# Shaping a nanobody against a Corallococcus glycosyltransferase

The target is a family 2 glycosyltransferase from Corallococcus carmarthensis, possibly just one domain of it. The site combines a helical surface, including Ala26, Ala29, Ser30 and Leu32, with loops bearing Arg22, Asp61, Arg63 and Trp99 to Gln102.

Target sequence: MSNPTPKRPRVSVVIPAFNVERYLGAALASALGQTVEDVEVVVVDDGSTDGTVAVARGQGDARVRVFENERNQGPARTRNVAIEQARGEWIAILDADDWWKQDRLERLLGNRPANDVP

The binder is a 112-residue nanobody with three variable loops, CDR1 to CDR3.

Starting sequence: EVQLVESGGGLVQAGGSLRLSCVASGITFGDHLLAWYRQPPGNERDWVATIGSKPTYYADSVKGRFTVSRDNAKNTLYLQMNSLEPEDTATYYCWDYDSEIWGQGTLVTVSS

The predicted pose of the binder on its target:
């Protein structure tokens, strides 16, 4: 059995979530589909009463880590919980009802000008 | 002008299958993140599936029944829909995350 030395992900994508079962799947898919592959996605559920937790836990990608607050604590505290759980060298925040273009993290890390050759 | 055009919708009996296509013009899909959404009558658009270069992601309600795929040589995104149920009735939309363009939609009606 081969266990490589644990390595910090390059980026932690932090997603605070509350009652976003309709939106979270797309947000997760956009974070996991980034051209920067060395990522983790940290979802913190803020005591949702809908299927938000089920969406987060059902993604089926090992890079997703899901945490649950015991009760609603508000978005700022939930974001901070996610940051505390993050292991990455960099932290990028994604709202649970939003999504990113596939090169969002690449651009942020590389600071690439618009005239770069692909 | 940039356009995404869906096709392949129609009327099908429950248990049936359909294959949707979305063809891009004015842009090349390349490695873009692409998605299917659907809007049931009287409801908001719901996410269905997303495909990157190779990875695929699905909403729980369609997992195991729908397959998203792409053919970059034809600049086309596909959605294979099997074991269709009446709740799959919706207008299906193609979405390109990177160009931020929606298609016009194609109607799928699943009769019981």

Numbering is sequential along each chain, rather than by an antibody scheme, and residues are the binder's unless assigned to the target. All structures and effects here are model predictions, untested by experiment. Each mutant is made from the best design so far and compared with it.

## The loops and the surface around target Gln102

Lys54 in CDR2 has no steady contact with the target. What does Lys54 to His do?

Prediction: The mutation is tolerated, without a gain, and the starting design stays. His54 makes no steady contact either. Elsewhere, Glu100 loses its salt bridge to target Lys101.

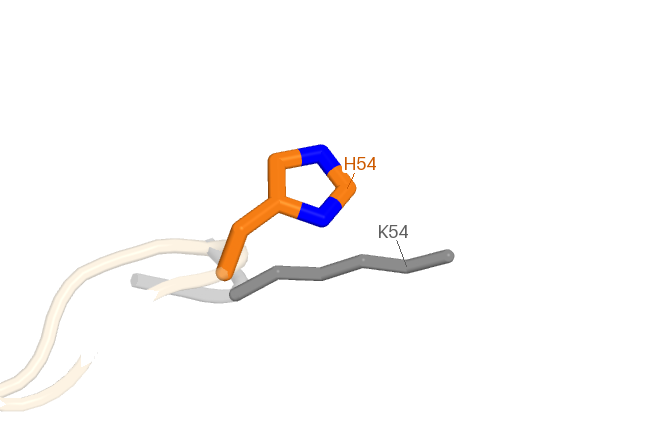
Lys54 to His, with the old side chain gray and the new one orange; target residues, blue in close-ups, are too distant to appear here. Throughout, dashed lines are the polar contacts of just the one model drawn; only those that persist from model to model count as bonds in the text.

Asp31 hydrogen-bonds through its backbone to target Gln102, His32 grazes that residue, and Tyr97 packs against target Trp99. What follows from combining Asp31 to Gly, His32 to Arg and Tyr97 to Phe?

Prediction: Predicted affinity rises, and all three are carried forward. Gly31 and Arg32 keep the old contacts, while Phe97 adds target Ser30. Leu33 gains a backbone hydrogen bond to target Gln102 and Tyr57 reaches target Gln59, though Asp98 stops packing against target Gln102. Losing the hydroxyl may help ring 97 settle, but no single mutation can be credited.

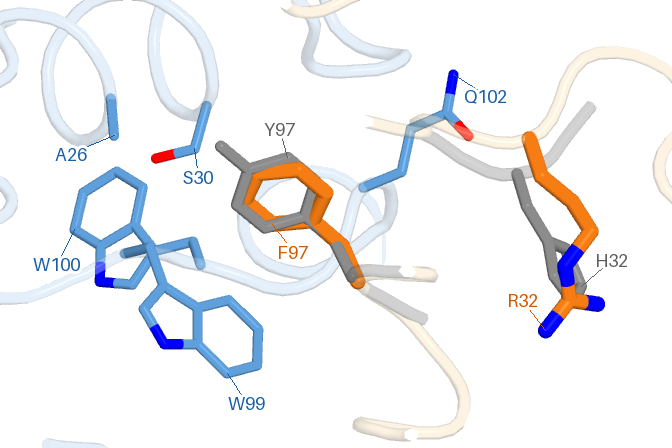
Tyr97 to Phe and His32 to Arg, with target Ser30, Trp99 and Gln102.

Leu33 in CDR1 packs against target Ser30 and Gln102, and its backbone bonds to the latter. How does Leu33 to Lys fare?

Prediction: Predicted affinity falls steeply, and Leu33 stays. No reliable complex emerges, perhaps because a flexible, charged chain replaces leucine's nonpolar packing poorly.

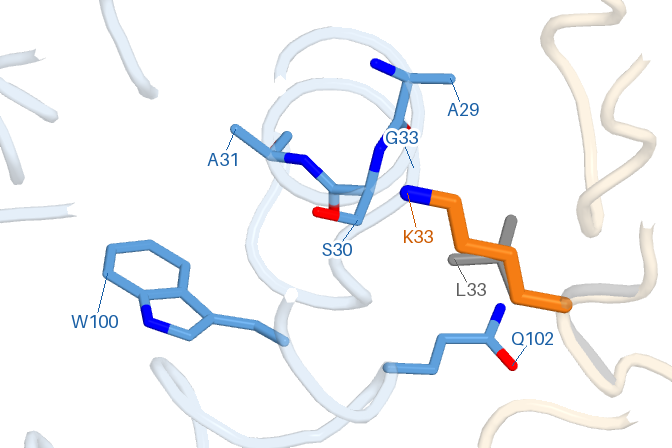
Leu33 to Lys, overlaid on the earlier design's pose, with target Ser30 and Gln102.

What about Leu33 to Val, which offers the same target residues a smaller nonpolar group?

Prediction: This is predicted to be very damaging and is dropped. The nanobody's placement becomes uncertain. Valine, a carbon shorter and branched nearer the backbone, may lack the reach.

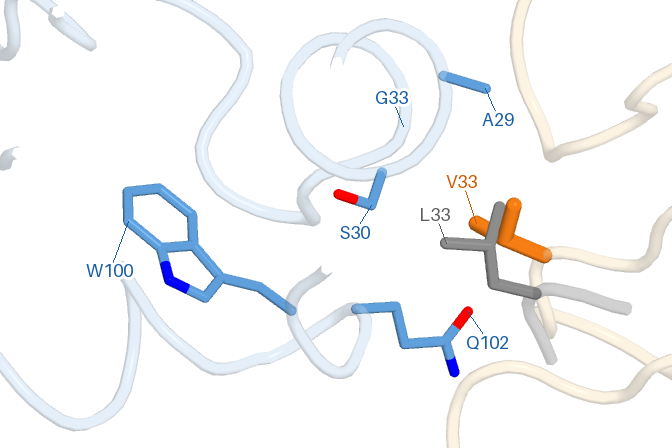
Leu33 to Val, with target Ser30 and Gln102.

And Leu33 to Trp, which puts a large aromatic group there?

Prediction: Predicted affinity decreases sharply, so leucine remains. There is again no dependable binding arrangement, suggesting that shape matters here as well as nonpolar character.

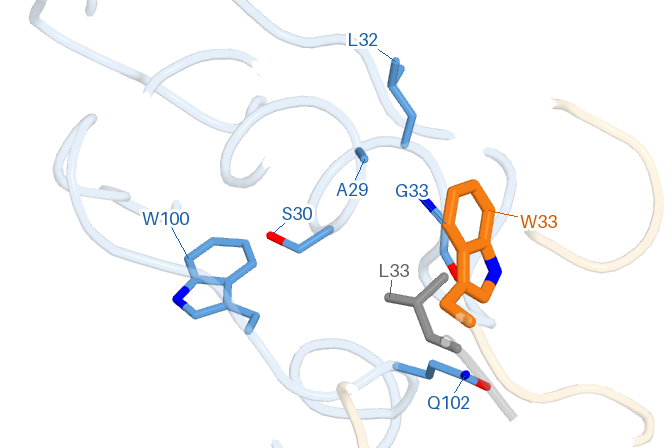
Leu33 to Trp, with target Ser30, Gly33 and Gln102.

Asp98 in CDR3 hydrogen-bonds to the backbone of target Gln102. What is the effect of Asp98 to Asn?

Prediction: The mutation is predicted to be advantageous and is kept. Asn98 preserves the bond with a neutral side chain of similar size. Asp98 lies near target Asp103 in the starting complex, so relief of charge repulsion is a likely reason.

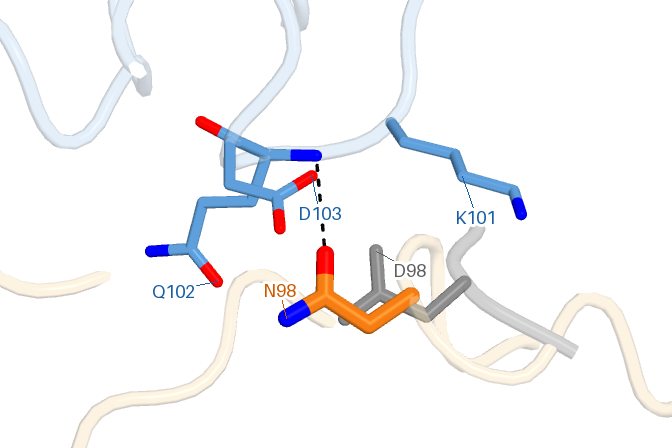
Asp98 to Asn, with target Lys101, Gln102 and Asp103.

## CDR2, CDR1 and the target helix

Gly52 in CDR2 makes no consistent target contact. What happens with Gly52 to Ala?

Prediction: Predicted affinity increases, and Ala52 joins the best design so far. It brushes target Gly33, while Leu33 loses a contact with that residue. The methyl group may fill a small gap or stiffen the loop.

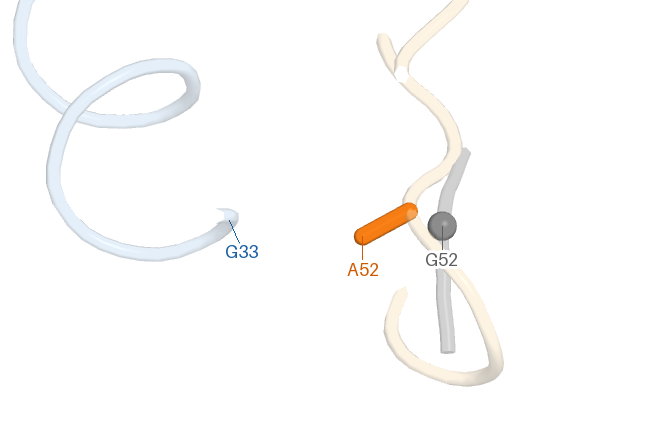
Gly52 to Ala, with target Gly33.

Tyr57 in CDR2 rests on target Ala29 and Leu32 and hydrogen-bonds to target Asp61. Where does Tyr57 to Arg lead?

Prediction: Predicted affinity falls a long way, and Tyr57 stays. The mutant cannot be placed with confidence. Arginine could pair with an aspartate, but it lacks the aromatic ring and may be repelled by target Arg63.

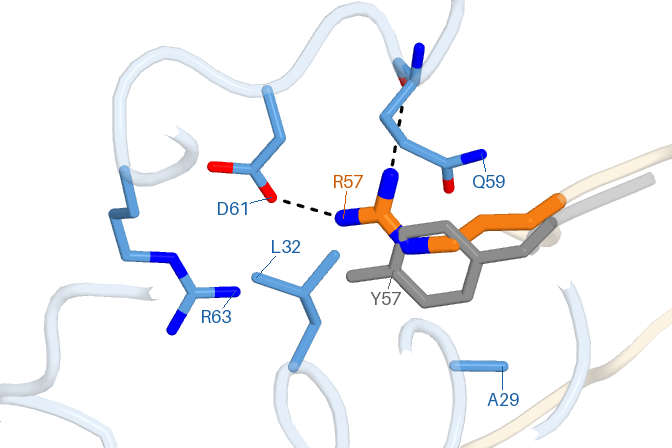
Tyr57 to Arg, with target Ala29, Leu32, Asp61 and Arg63.

Thr50, also in CDR2, sits against target Ala29. How does Thr50 to Lys compare?

Prediction: It is predicted to be severely damaging and is set aside. No trustworthy complex forms; a long, charged side chain probably fits badly so close to the helix.

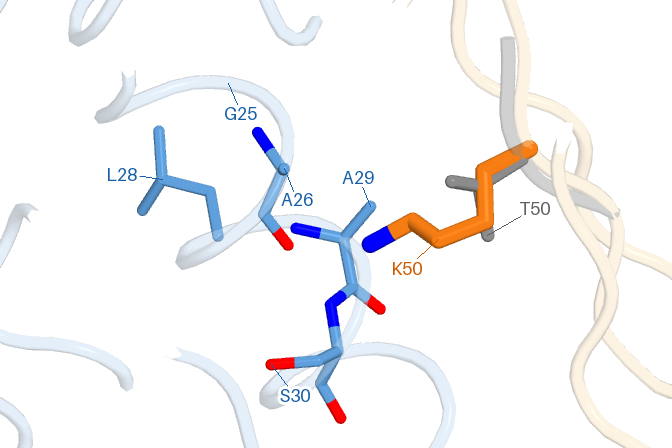
Thr50 to Lys, overlaid on the earlier design's pose, with target Ala26 and Ala29.

Leu33 still contacts target Ser30 and Gln102. What does Leu33 to Val do with Asn98 and Ala52 in place?

Prediction: Predicted affinity again decreases greatly, and leucine is retained. The binding arrangement is uncertain, so the newer residues apparently cannot compensate for the shorter side chain.

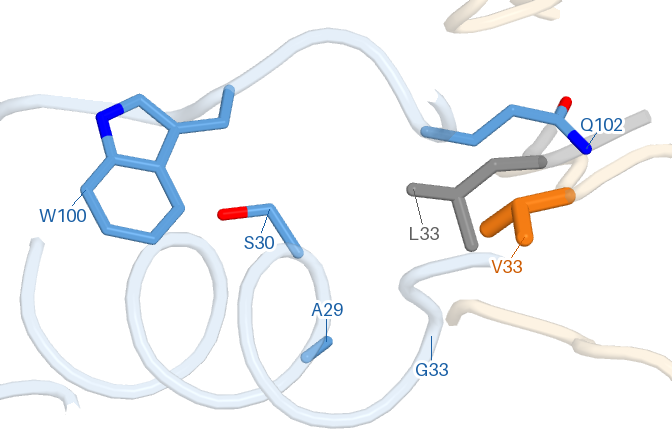
Leu33 to Val, with target Ala29, Ser30 and Gln102.

## CDR1 away from the contact surface

Phe29 has no lasting contact with the target. What comes of Phe29 to Val?

Prediction: Predicted affinity rises, and Val29 is carried forward. It makes no steady contact itself, though Tyr57 regains packing against target Gln59. The effect may be indirect, and the contacts do not explain it well.

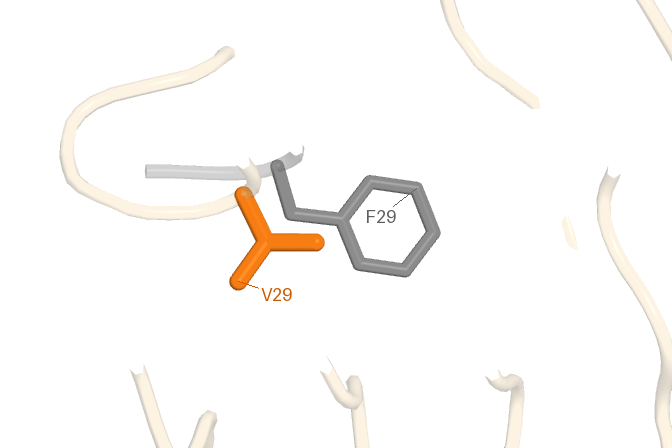
Phe29 to Val, with no target residue near enough to draw.

Its neighbor Thr28 also lacks a steady contact. What about Thr28 to Ser?

Prediction: The change is tolerated but brings no advance, so Thr28 stays. Ser28 likewise sits off the interface, where losing a methyl group probably matters little.

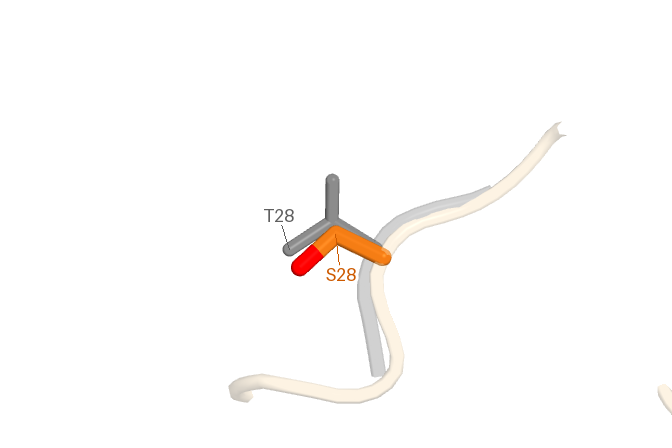
Thr28 to Ser, with no target residue close enough to show.

## Packing along the helix and target Trp99

Ser53 grazes target Gln102, and Trp95 packs against target Trp99. Tyr57 now lies against target Ala29, Leu32, Gln59 and Asp61, hydrogen-bonding to target Asp61 and Arg63. What do Ser53 to Phe, Tyr57 to Phe and Trp95 to His do together?

Prediction: Predicted affinity decreases, and none is kept. Phe57 retains only target Ala29 and Leu32, having no hydroxyl for the hydrogen bonds. His95 only skims target Trp99, and Phe53 brushes target Glu37. Both the lost bonds and the thinner packing may contribute.

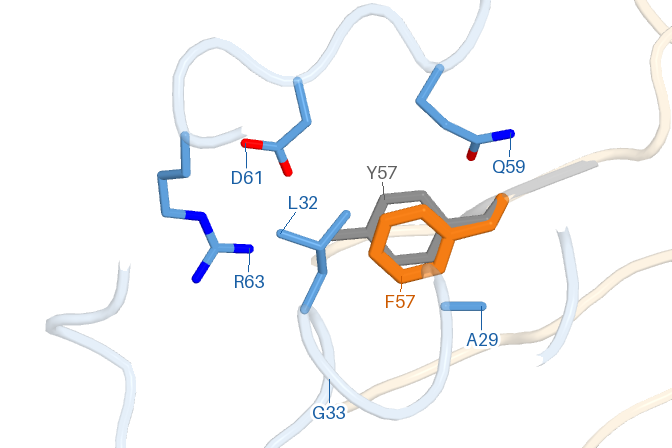
Tyr57 to Phe, with target Ala29, Leu32, Asp61 and Arg63.

Starting from those same tyrosine contacts, how does Tyr57 to Leu fare alone?

Prediction: It is predicted to be damaging, and tyrosine stays. Leu57 packs against target Leu28, Ala29, Leu32 and Gln59 but forms neither hydrogen bond. Nonpolar contact alone seems unable to replace a ring tipped with a hydroxyl.

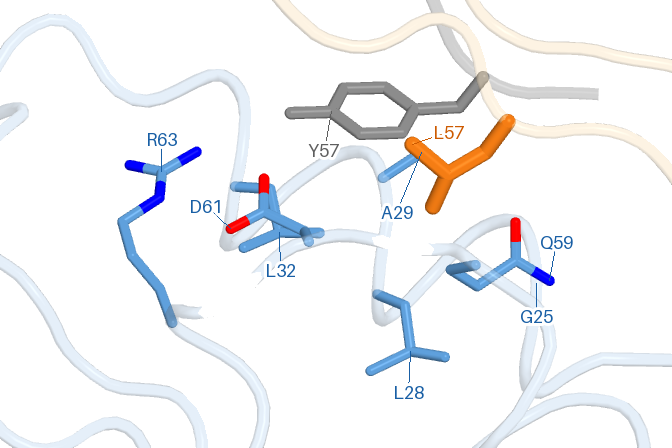
Tyr57 to Leu, with target Leu28, Ala29, Leu32 and Gln59.

Thr50 meets target Ala29, Ala52 meets target Gly33, and Phe97 meets target Ser30 and Trp99. What follows from Thr50 to Ala, Ala52 to Asn and Phe97 to Met?

Prediction: Predicted affinity falls sharply, and the set is discarded. Ala50 and Asn52 touch the helix only lightly. Met97 keeps the old contacts and adds target Ala26, while Glu44 and Asn98 gain hydrogen bonds to target Arg22 and Gln102, respectively. Looser helix packing may outweigh these additions, though the individual effects cannot be separated.

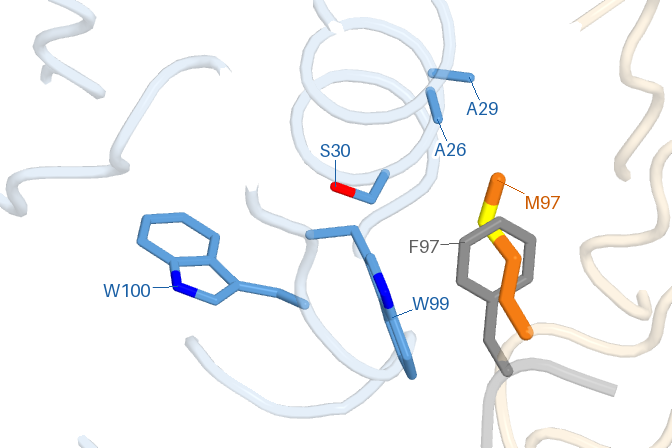
Phe97 to Met, with target Ala26, Ser30 and Trp99.

With Val29 present, Leu33 still spans target Ser30 and Gln102. What does Leu33 to Val do in this setting?

Prediction: The mutation is predicted to be highly damaging and is not adopted. This time the contacts can be read: Val33 holds target Gln102 but loses target Ser30, supporting the idea that it is too short. Elsewhere, Asn98 gains packing against target Gln102 and Tyr57 loses target Gln59.

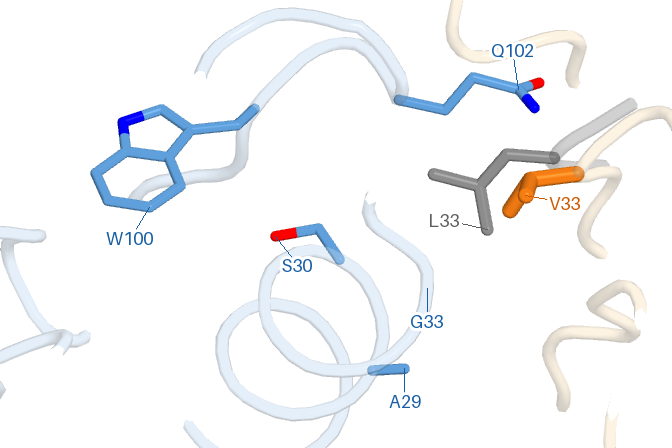
Leu33 to Val, with target Ser30, Gly33 and Gln102.

Leu33 and Phe97 both touch target Ser30, and Asn98 bonds to the backbone of target Gln102. What is the result of Leu33 to Phe, Phe97 to Tyr and Asn98 to Ser?

Prediction: Predicted affinity decreases steeply, and all three are dropped. Phe33 adds target Gly33 and Lys101, and Lys54 forms a salt bridge with target Glu37. However, Tyr97 loses target Ser30, Ser98 loses the hydrogen bond, and Tyr57 lets go of target Gln59 and Asp61. The larger Phe33 may shift the interface, but blame cannot be assigned to one mutation.

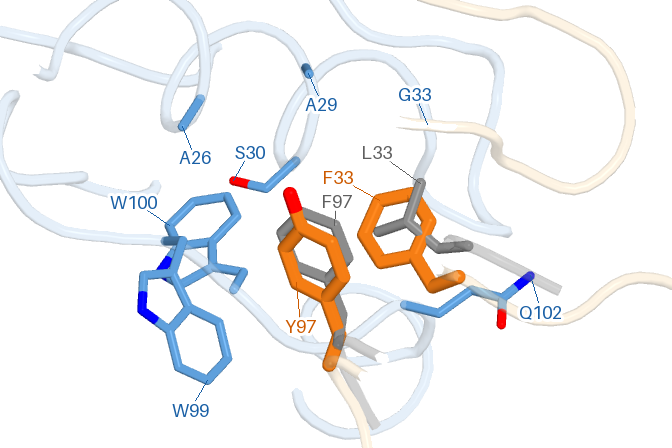
Leu33 to Phe and Phe97 to Tyr, with target Ser30, Gly33, Trp99 and Gln102.

## The interface as a whole

The best design overall carries Phe29 to Val, Asp31 to Gly, His32 to Arg, Gly52 to Ala, Tyr97 to Phe and Asp98 to Asn. Its predicted affinity is far above the start's, and its interface is modelled with confidence.

Final sequence: EVQLVESGGGLVQAGGSLRLSCVASGITVGGRLLAWYRQPPGNERDWVATIASKPTYYADSVKGRFTVSRDNAKNTLYLQMNSLEPEDTATYYCWDFNSEIWGQGTLVTVSS

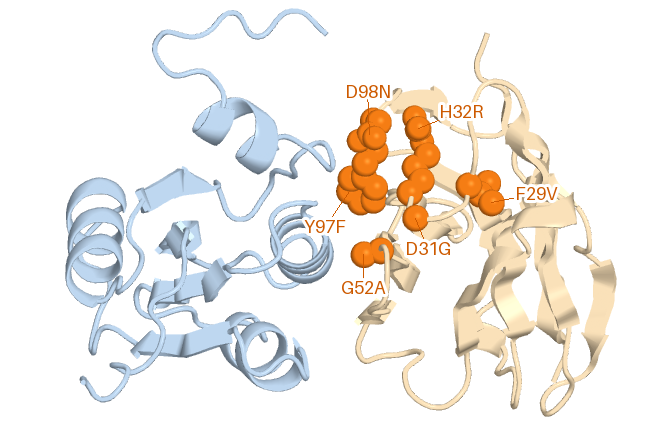
The final complex, with the target pale blue, the binder pale orange and side chains that differ from the start as orange spheres.

The predictions favor close-fitting side chains along the target helix: leucine at 33 to span target Ser30 and Gln102, compact threonine at 50, and alanine at 52. Position 57 prefers tyrosine, whose ring covers target Ala29 and Leu32 while its hydroxyl reaches target Asp61 and Arg63. Neutral asparagine suits 98, and valine at 29 appears to help indirectly.

Trp95 and Phe97 supply aromatic packing against target Trp99, though neither is varied alone. Other contacts persist without being tested: Glu44 and Asp46 pair with target Arg22, Glu100 pairs with target Lys101, Trp47 rests on the helix, and Lys63 bonds to the backbone of target Gly58.

The predictions argue against shrinking or enlarging Leu33, placing positive charge at 33, 50 or 57, restoring an acid at 98, or giving up the hydrogen bonds of Tyr57.